# Designing a nanobody against a HigB family toxin

The target was a bacterial HigB family toxin from a type II toxin-antitoxin system: MHWYRTLKSAQVGSFAELRALFPSADQVGSLTVFNIGGNTARLIAAVHYNRQKVYIRAVLTHAEYDKGAWKE

The starting binder was a nanobody: QVQLVESGGRLVQTGGSLRLSCAASGDISSIALMGWFRQAPGKEREFVAAIYWSVGLPYYADSVAGRFTISRDNAKNTVALQMNSLKPEDTAIYYCAAELLGNPDDEFDYWGQGTQVTVSS

The two are predicted to dock like this:
């Protein structure tokens, strides 16, 4: 199942609940980082729990993610 | 603004193959995802396949997994859908769609006008 459909249907209220569904997810500041495609890429999103909205900020290779430009 | 133009829809026999193409133009630097939906007469539009533009990572609806392949061509700003082992139930208008980075709550922001695929028995 695609990560977004799993997240949307679960209606999680916090990062702790989100991490229960996606154990490899990470929280970096106000952003949430997902491993997608069997860990082939990093998807960086802003997750607004009270509004149940997800905003994709970037989708990066691991090399691009490690460079950190997405934080700027 | 993004404009999407589909091509490649036609009549094919059951078991046949067909390749659809979608060209993107305009403000394409912000595309997060491009993909395909389809709508058969009297049915709701359904997701078929999408690809994460920046990394080329595809994903598929269960009904087409293993038969359809989505790919992108960065040089031409196009997405293709290779459809193999076609069945009559694949008959539909196929729509190209794109989702932009940073847009709230919309699954896909831009849509093409569609291309008809008909699979005969």
């Amino acid at each position: 199942m695609h990560w977004y459909r799993t997240l949307k249907s679960a209606q999680v209220g916090s990062f702790a609940e989100l991490r229960a569904l996606f154990p490899s997810a990470d929280q970096v500041g106000s952003l949430t980082v997902f491993n997608i495609g069997g860990n082939t890429a990093r998807l960086i999103a802003a997750v607004h729990y009270n509004r149940q909205k997800v905003y994709i900020r970037a989708v990066l290779t691991h090399a691009e993610y490690d460079k950190g430009a997405w934080k700027e | 603004q993004v404009q999407l133009v589909e091509s490649g829809g036609r009549l094919v026999q059951t078991g046949g193959s067909l390749r659809l193409s979608c060209a993107a133009s305009g403000d394409i630097s912000s595309i997060a995802l491009m993909g395909w939906f389809r709508q058969a007469p009297g049915k709701e539009r359904e997701f078929v396949a999408a690809i994460y533009w920046s990394v080329g990572l595809p994903y598929y609806a269960d009904s087409v997994a293993g038969r359809f392949t989505i790919s992108r061509d960065n040089a031409k700003n196009t997405v293709a859908l290779q459809m193999n082992s076609l069945k009559p139930e694949d008959t539909a208008i196929y729509y190209c769609a794109a989702e932009l980075l940073g847009n709230p709550d919309d699954e896909f922001d831009y849509w093409g006008q569609g291309t008809q695929v008909t699979v005969s028995s």

All structures and binding outcomes here were computed, not measured. Numbering is sequential along each chain and follows no antibody scheme.

The target site combined a helix bearing W3, Y4, L7 and K8, a strand running from K53 to L60, and neighbouring residues including M1, I36, G37 and A41. The binder's CDR2 loop initially met H2, W3 and the surface around I36 and V59, while CDR3 lay along K53 to R57. Each mutant was built on the best design so far, called the reference, and compared with it. Mutated residues always belong to the binder, and their contact partners to the target.

## 1. Y59->R, L101->I and G102->F

Binder Y59 rested against target H2, L101 touched I56 and R57, and G102 shared a backbone hydrogen bond with I56. Swapping in these mutations gave a much weaker predicted binder, so the starting design remained the reference.

No reliable binding pose emerged, leaving no contacts to show which change was responsible.

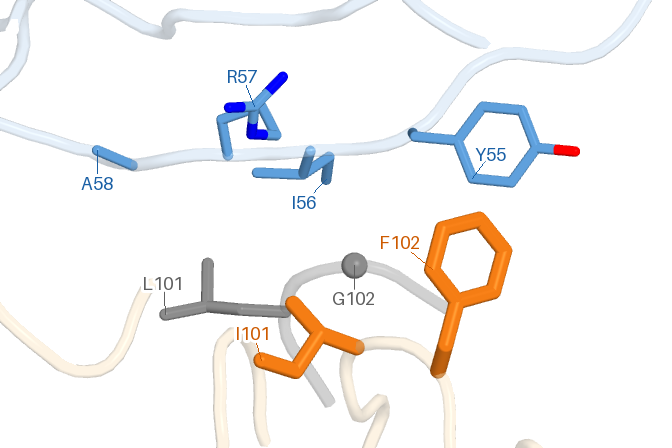
L101->I and G102->F overlaid on the earlier pose, with old side chains gray, new ones orange, and target Y55, I56, R57 and A58 blue. Here and below, any dashes link polar atoms that lie close in one sampled model; the text follows the consensus of the predictions, so the two can differ.

## 2. G102->N and D106->M

G102 bonded to the backbone of target I56, while D106 had no steady partner. The mutant's predicted affinity was higher, and it became the reference.

N102 kept the backbone bond and added a hydrogen bond to R57, which L101 stopped touching. M106 settled against W3, Y4 and I56. A flexible nonpolar side chain probably suited that hydrophobic surface better than a charged aspartate, although either mutation could have supplied the gain.

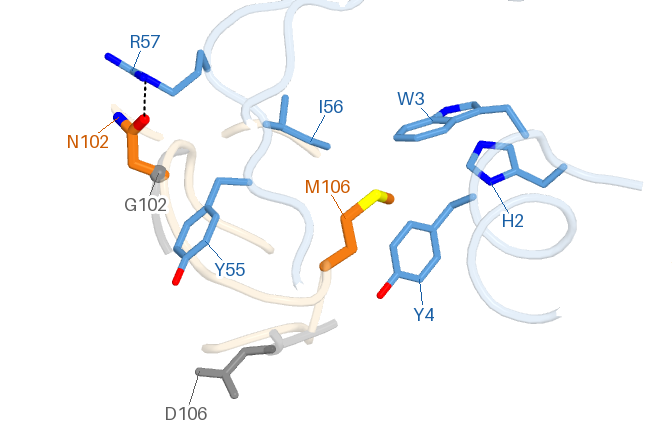
D106->M and G102->N near target W3, Y4, I56 and R57, with the old binder overlaid on the new pose.

## 3. S54->L and N103->Y

S54 hydrogen-bonded to the backbone of target V59, and N103 grazed V54, Y55 and I56. Introducing the pair lowered predicted affinity, and both were dropped.

L54 only brushed V59, and Y103 made little contact with V54 and Y55. Leucine has no hydroxyl, so the lost hydrogen bond was a likely cost.

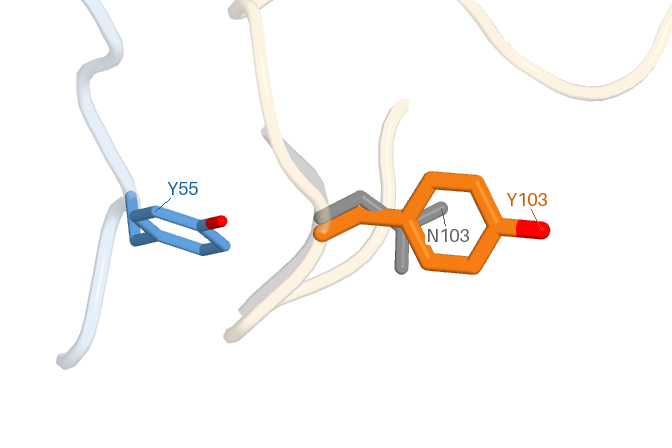
N103->Y beside target Y55.

## 4. Y52->R and N103->L

Y52 hydrogen-bonded to target H2 and W3 and lay against I36, L43 and V59, while N103 skimmed the strand. With these mutations, the modelled grip was far worse, and the reference stood.

The mutant could not be placed with confidence. Arginine may have brought an unpaired charge into a hydrophobic patch.

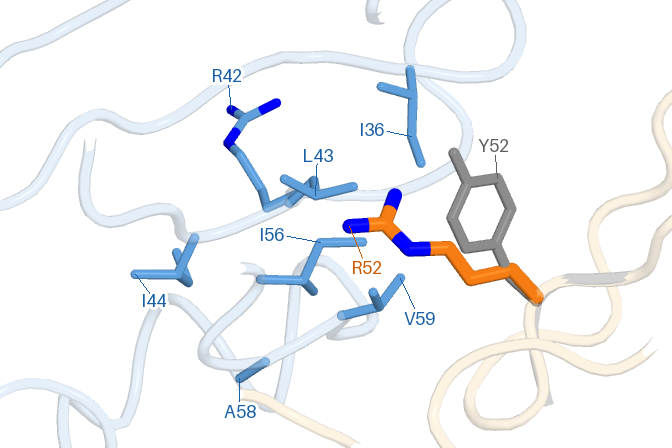
Y52->R overlaid on the earlier pose, among target I36, L43, I56 and V59.

## 5. V55->F and D105->E

V55 touched target A41, V59, L60 and T61. D105 formed salt bridges with K8 and K53 and backbone hydrogen bonds with Y4 and V54. The swaps left a far weaker predicted binder and were discarded.

There was no dependable pose to interpret. Both side chains grew, so crowding was possible at either position, even though glutamate preserved the charge.

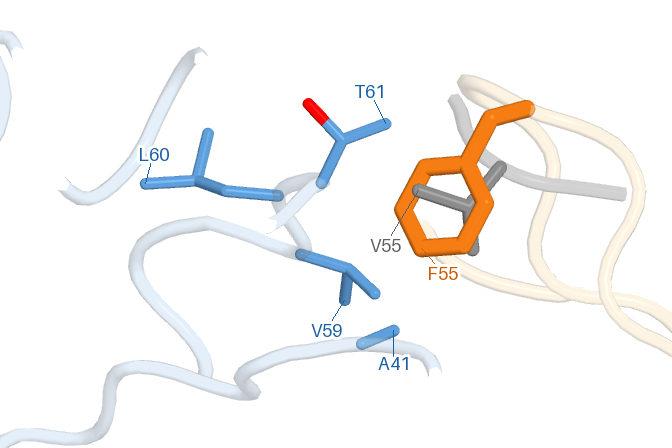
V55->F beside target A41, V59, L60 and T61.

## 6. A32->L and P104->G

A32, in CDR1, had no lasting contact, and P104 leaned on target Y55. Computed affinity was higher for this mutant, which became the reference.

L32 reached I56, and G104 made a backbone hydrogen bond with V54. Binder L33 and E99 gained contacts with Y4, while some others faded, including the bond from N102 to R57. New hydrophobic contact from CDR1 plausibly helped, but its effect could not be separated from the glycine's.

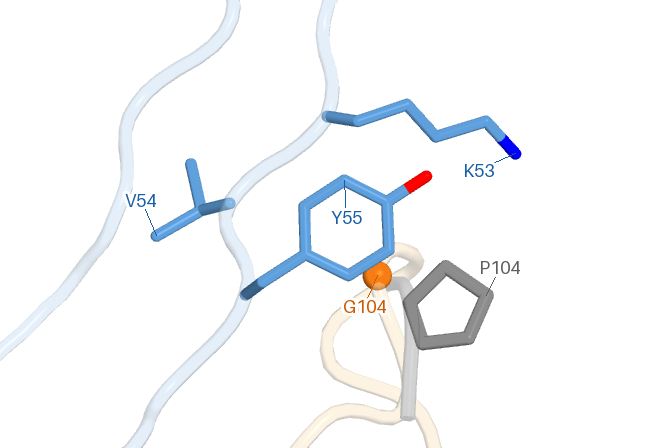
P104->G beside target K53, V54 and Y55.

## 7. L33->S and Y52->R

L33 lay against target Y4, while Y52 bonded to H2 and W3 and touched I36 and V59. Introducing these mutations sharply lowered predicted affinity, and neither was kept.

As with the earlier Y52->R mutant, no convincing pose formed. This again suggested that arginine suited the patch poorly, although serine may also have sacrificed the packing against Y4.

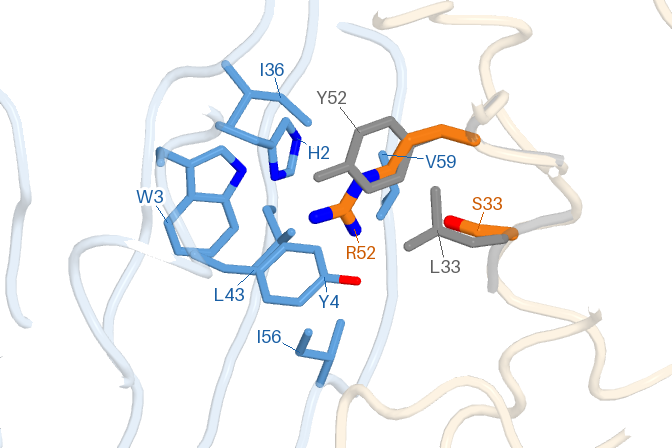
Y52->R and L33->S overlaid on the earlier pose, near target H2, W3, Y4, I36 and V59.

## 8. Y52->V, L57->I and G104->P

Y52 engaged target H2, W3, I36 and V59, L57 touched I36 and G37, and G104 bonded to the V54 backbone. With all three changed, the binder was predicted to grip better and became the reference.

V52 touched V59, I57 touched G37, and the restored proline rested on K53 and Y55. Binder L33 and Y59 picked up M1, while E107 lost a salt bridge with K8. The hydrogen bonds of Y52 thus appeared dispensable, perhaps because a smaller nonpolar residue let its neighbours settle differently.

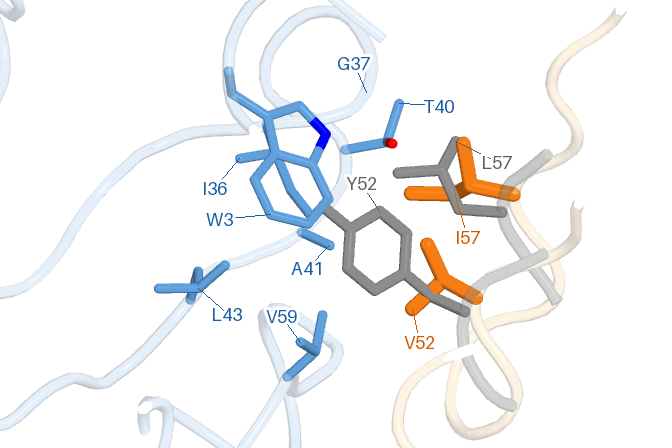
Y52->V and L57->I near target W3, I36, G37 and V59.

## 9. M34->V and E99->L

M34 had no stable target contact, while E99 touched and hydrogen-bonded to Y4. Predicted affinity was higher than the reference's, and both mutations were carried forward.

V34 likewise found no partner, and L99 lay against Y4. Binder L33 gained W3, M106 gained I56, and E107 recovered its bridge with K8, while D105 lost its bridge with K53. Leucine may have matched the aromatic ring better than glutamate, though an indirect effect of V34 remained possible.

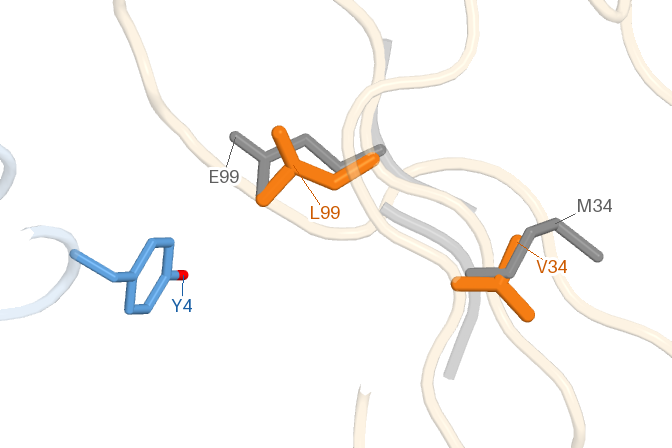
E99->L and M34->V, shown with target Y4.

## 10. N103->I and M106->W

N103 grazed target V54. M106 nestled among Y4, L7, K8, V54 and I56, with backbone hydrogen bonds to Y4 and K8. Swapping in the pair gave a weaker predicted binder, so the reference stayed.

I103 remained peripheral, while W106 kept methionine's contacts and added a hydrogen bond to the V54 backbone. The contacts did not explain the loss, though the rigid indole may have fitted less comfortably.

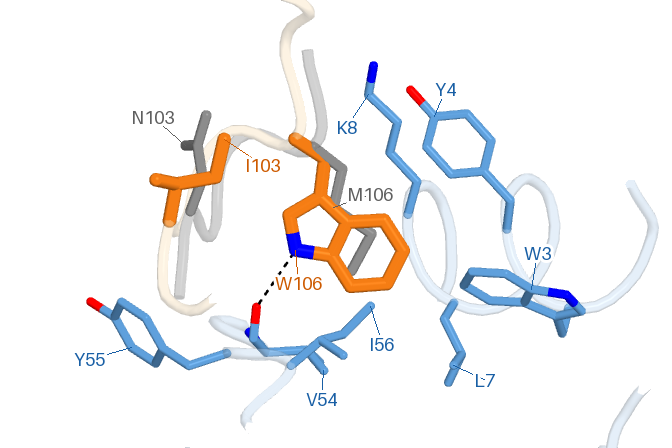
M106->W and N103->I near target Y4, L7, K8, V54, Y55 and I56.

## 11. L101->P and E107->K

L101 touched target I56, and E107 formed a salt bridge with K8. This mutant's computed affinity was far lower, and it was set aside.

Its pose was uncertain, but both mutations had plausible costs. Lysine could have repelled K8, and proline could have distorted the backbone next to the bond between N102 and I56.

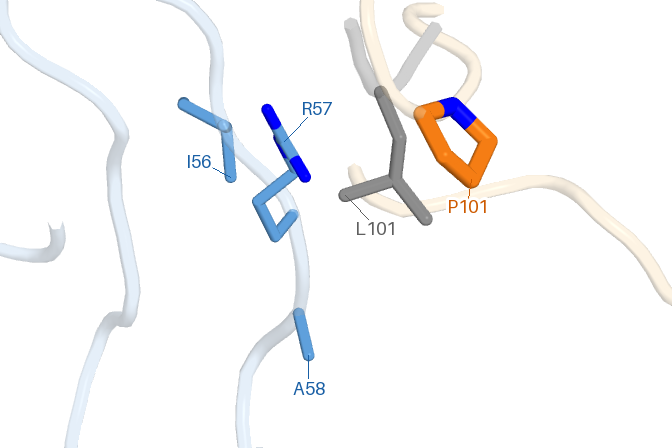
L101->P beside target I56, R57 and A58.

## 12. L99->F and M106->I

L99 touched target Y4, and M106 spanned the helix and strand. Introducing these mutations reduced predicted affinity, leaving the reference unchanged.

F99 reached both Y4 and I56. I106 held on to Y4 and K8 but lost L7, V54 and I56. The shorter, branched isoleucine probably lacked methionine's reach, and contacts gained elsewhere did not compensate.

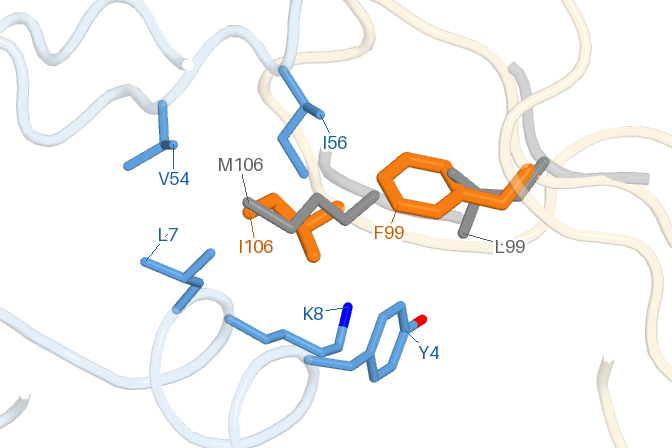
M106->I and L99->F near target Y4, L7, K8, V54 and I56.

## 13. L33->Y, A50->S and Y59->L

L33 touched target M1, W3 and Y4, A50 brushed M1, and Y59 rested on M1 and hydrogen-bonded to W3. With these mutations, the predicted grip was much worse, and all were dropped.

Y33 retained W3 and Y4, but S50 and L59 had no steady partners. Losing hold of M1, together with the bond to W3, was the likely cause.

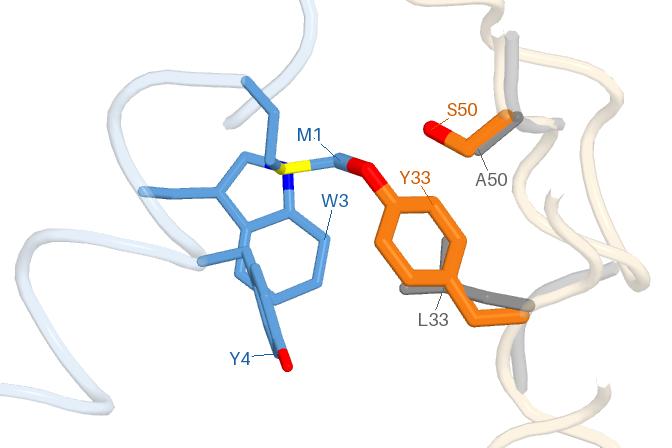
L33->Y and A50->S near target M1, W3 and Y4.

## 14. L99->V and L101->Q

L99 lay against target Y4, and L101 against I56. These swaps produced a far weaker predicted binder and were not retained.

No trustworthy pose was found. Valine is shorter than leucine and glutamine more polar, so either could have weakened the hydrophobic contact made by CDR3.

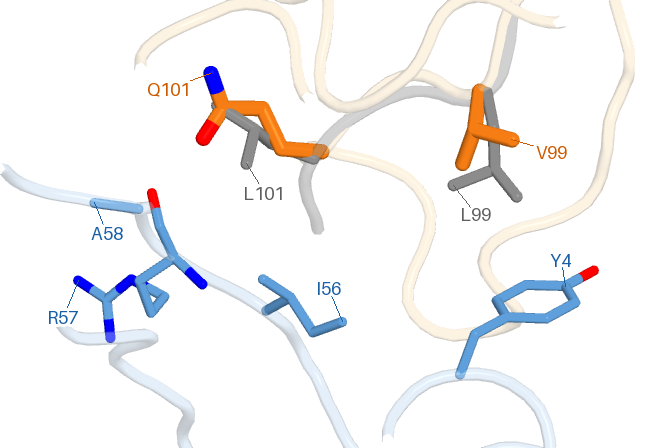
L101->Q and L99->V overlaid on the earlier pose, near target Y4, I56, R57 and A58.

## 15. Y59->D and P104->V

Y59 engaged target M1 and W3, and P104 rested on K53 and Y55. Predicted affinity fell far below that of the reference, which was kept.

D59 touched M1 and bonded to its backbone but lost W3. V104 kept proline's partners, and binder V55 lost L60. Removing the tyrosine or proline's rigidity may have mattered, but these modest contact changes did not fully explain so large a drop.

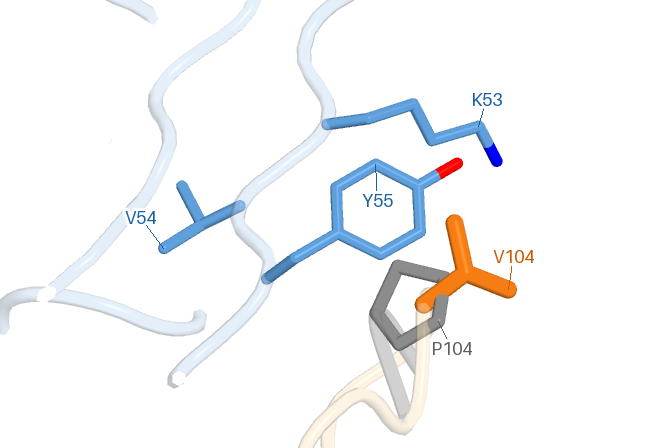
P104->V beside target K53, V54 and Y55.

## 16. L101->S and P104->S

L101 touched target I56, while P104 touched K53 and Y55. Introducing the serines lowered modelled affinity, and the reference stood.

S101 only skimmed I56 and R57, and S104 retained Y55 alone. Small polar side chains probably covered the strand less well.

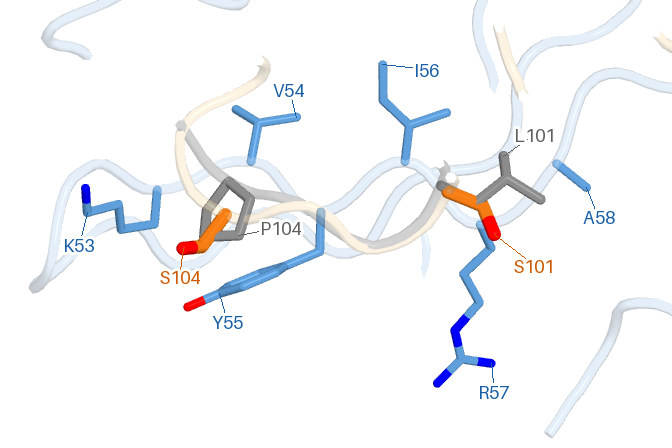
P104->S and L101->S along target K53 to A58.

## 17. V55->F and L101->Y

V55 touched target A41, V59 and L60, and L101 touched I56. With both aromatics, the binder was expected to grip worse, and neither was kept.

F55 added T61, and Y101 spread along I56 to V59. However, binder V52 lost its contact with V59, and S54 lost its hydrogen bond there. The larger rings may have pushed these neighbours out of place.

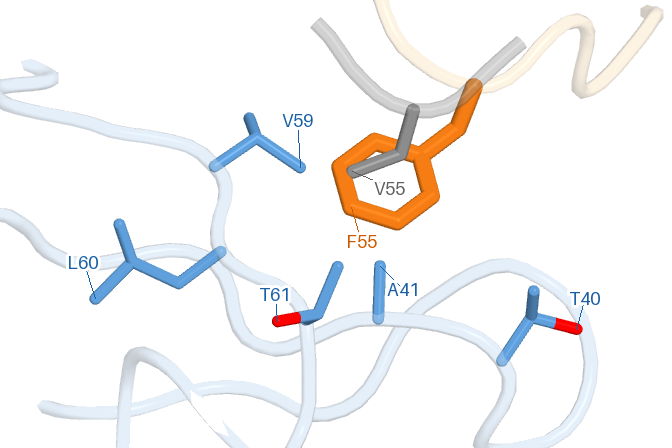
V55->F beside target T40, A41, V59, L60 and T61.

## The final design and what the target wants

The best design overall was mutant 9: QVQLVESGGRLVQTGGSLRLSCAASGDISSILLVGWFRQAPGKEREFVAAIVWSVGIPYYADSVAGRFTISRDNAKNTVALQMNSLKPEDTAIYYCAALLLNNPDMEFDYWGQGTQVTVSS

It carried A32->L, M34->V, Y52->V, L57->I, E99->L, G102->N and D106->M, with position 104 back at proline. It was predicted to bind far better than the start, with a confidently modelled interface.

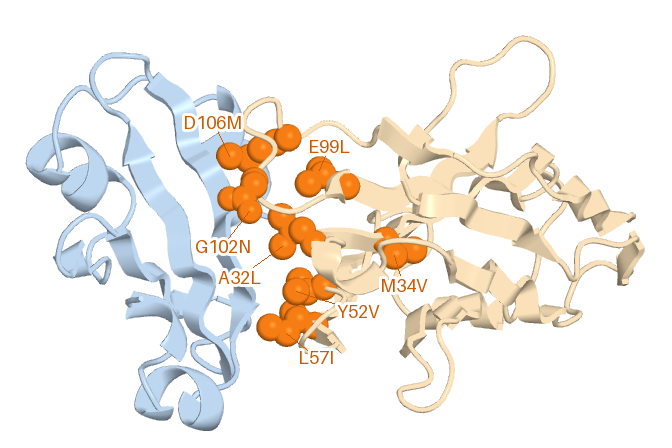
The final complex, with the target pale blue, the binder pale orange and side chains that differ from the start as orange spheres.

Because mutations always came in groups, the preferences at single positions remained inferences. The predictions favored medium-sized nonpolar side chains across the target's helix and strand: binder L32 and L101 against I56, L33 against M1, W3 and Y4, and L99 against Y4. A flexible methionine at 106 reached both helix and strand, and proline at 104 lay against K53 and Y55. In CDR2, compact V52, V55 and I57 covered the surface around target V59, A41 and I36.

The favored polar contacts ran from binder S54 to the target V59 backbone, from Y59 to W3, and from E107 to K8, supported by backbone hydrogen bonds at N102 and M106.

The predictions disfavored mutants with arginine at 52, lysine at 107, phenylalanine at 55, or replacements for S54, Y59, L101 or M106. Extra bulk often added contacts without improving predicted binding, so the favored side chains were those that fitted their hydrophobic patch and left neighbouring interactions intact.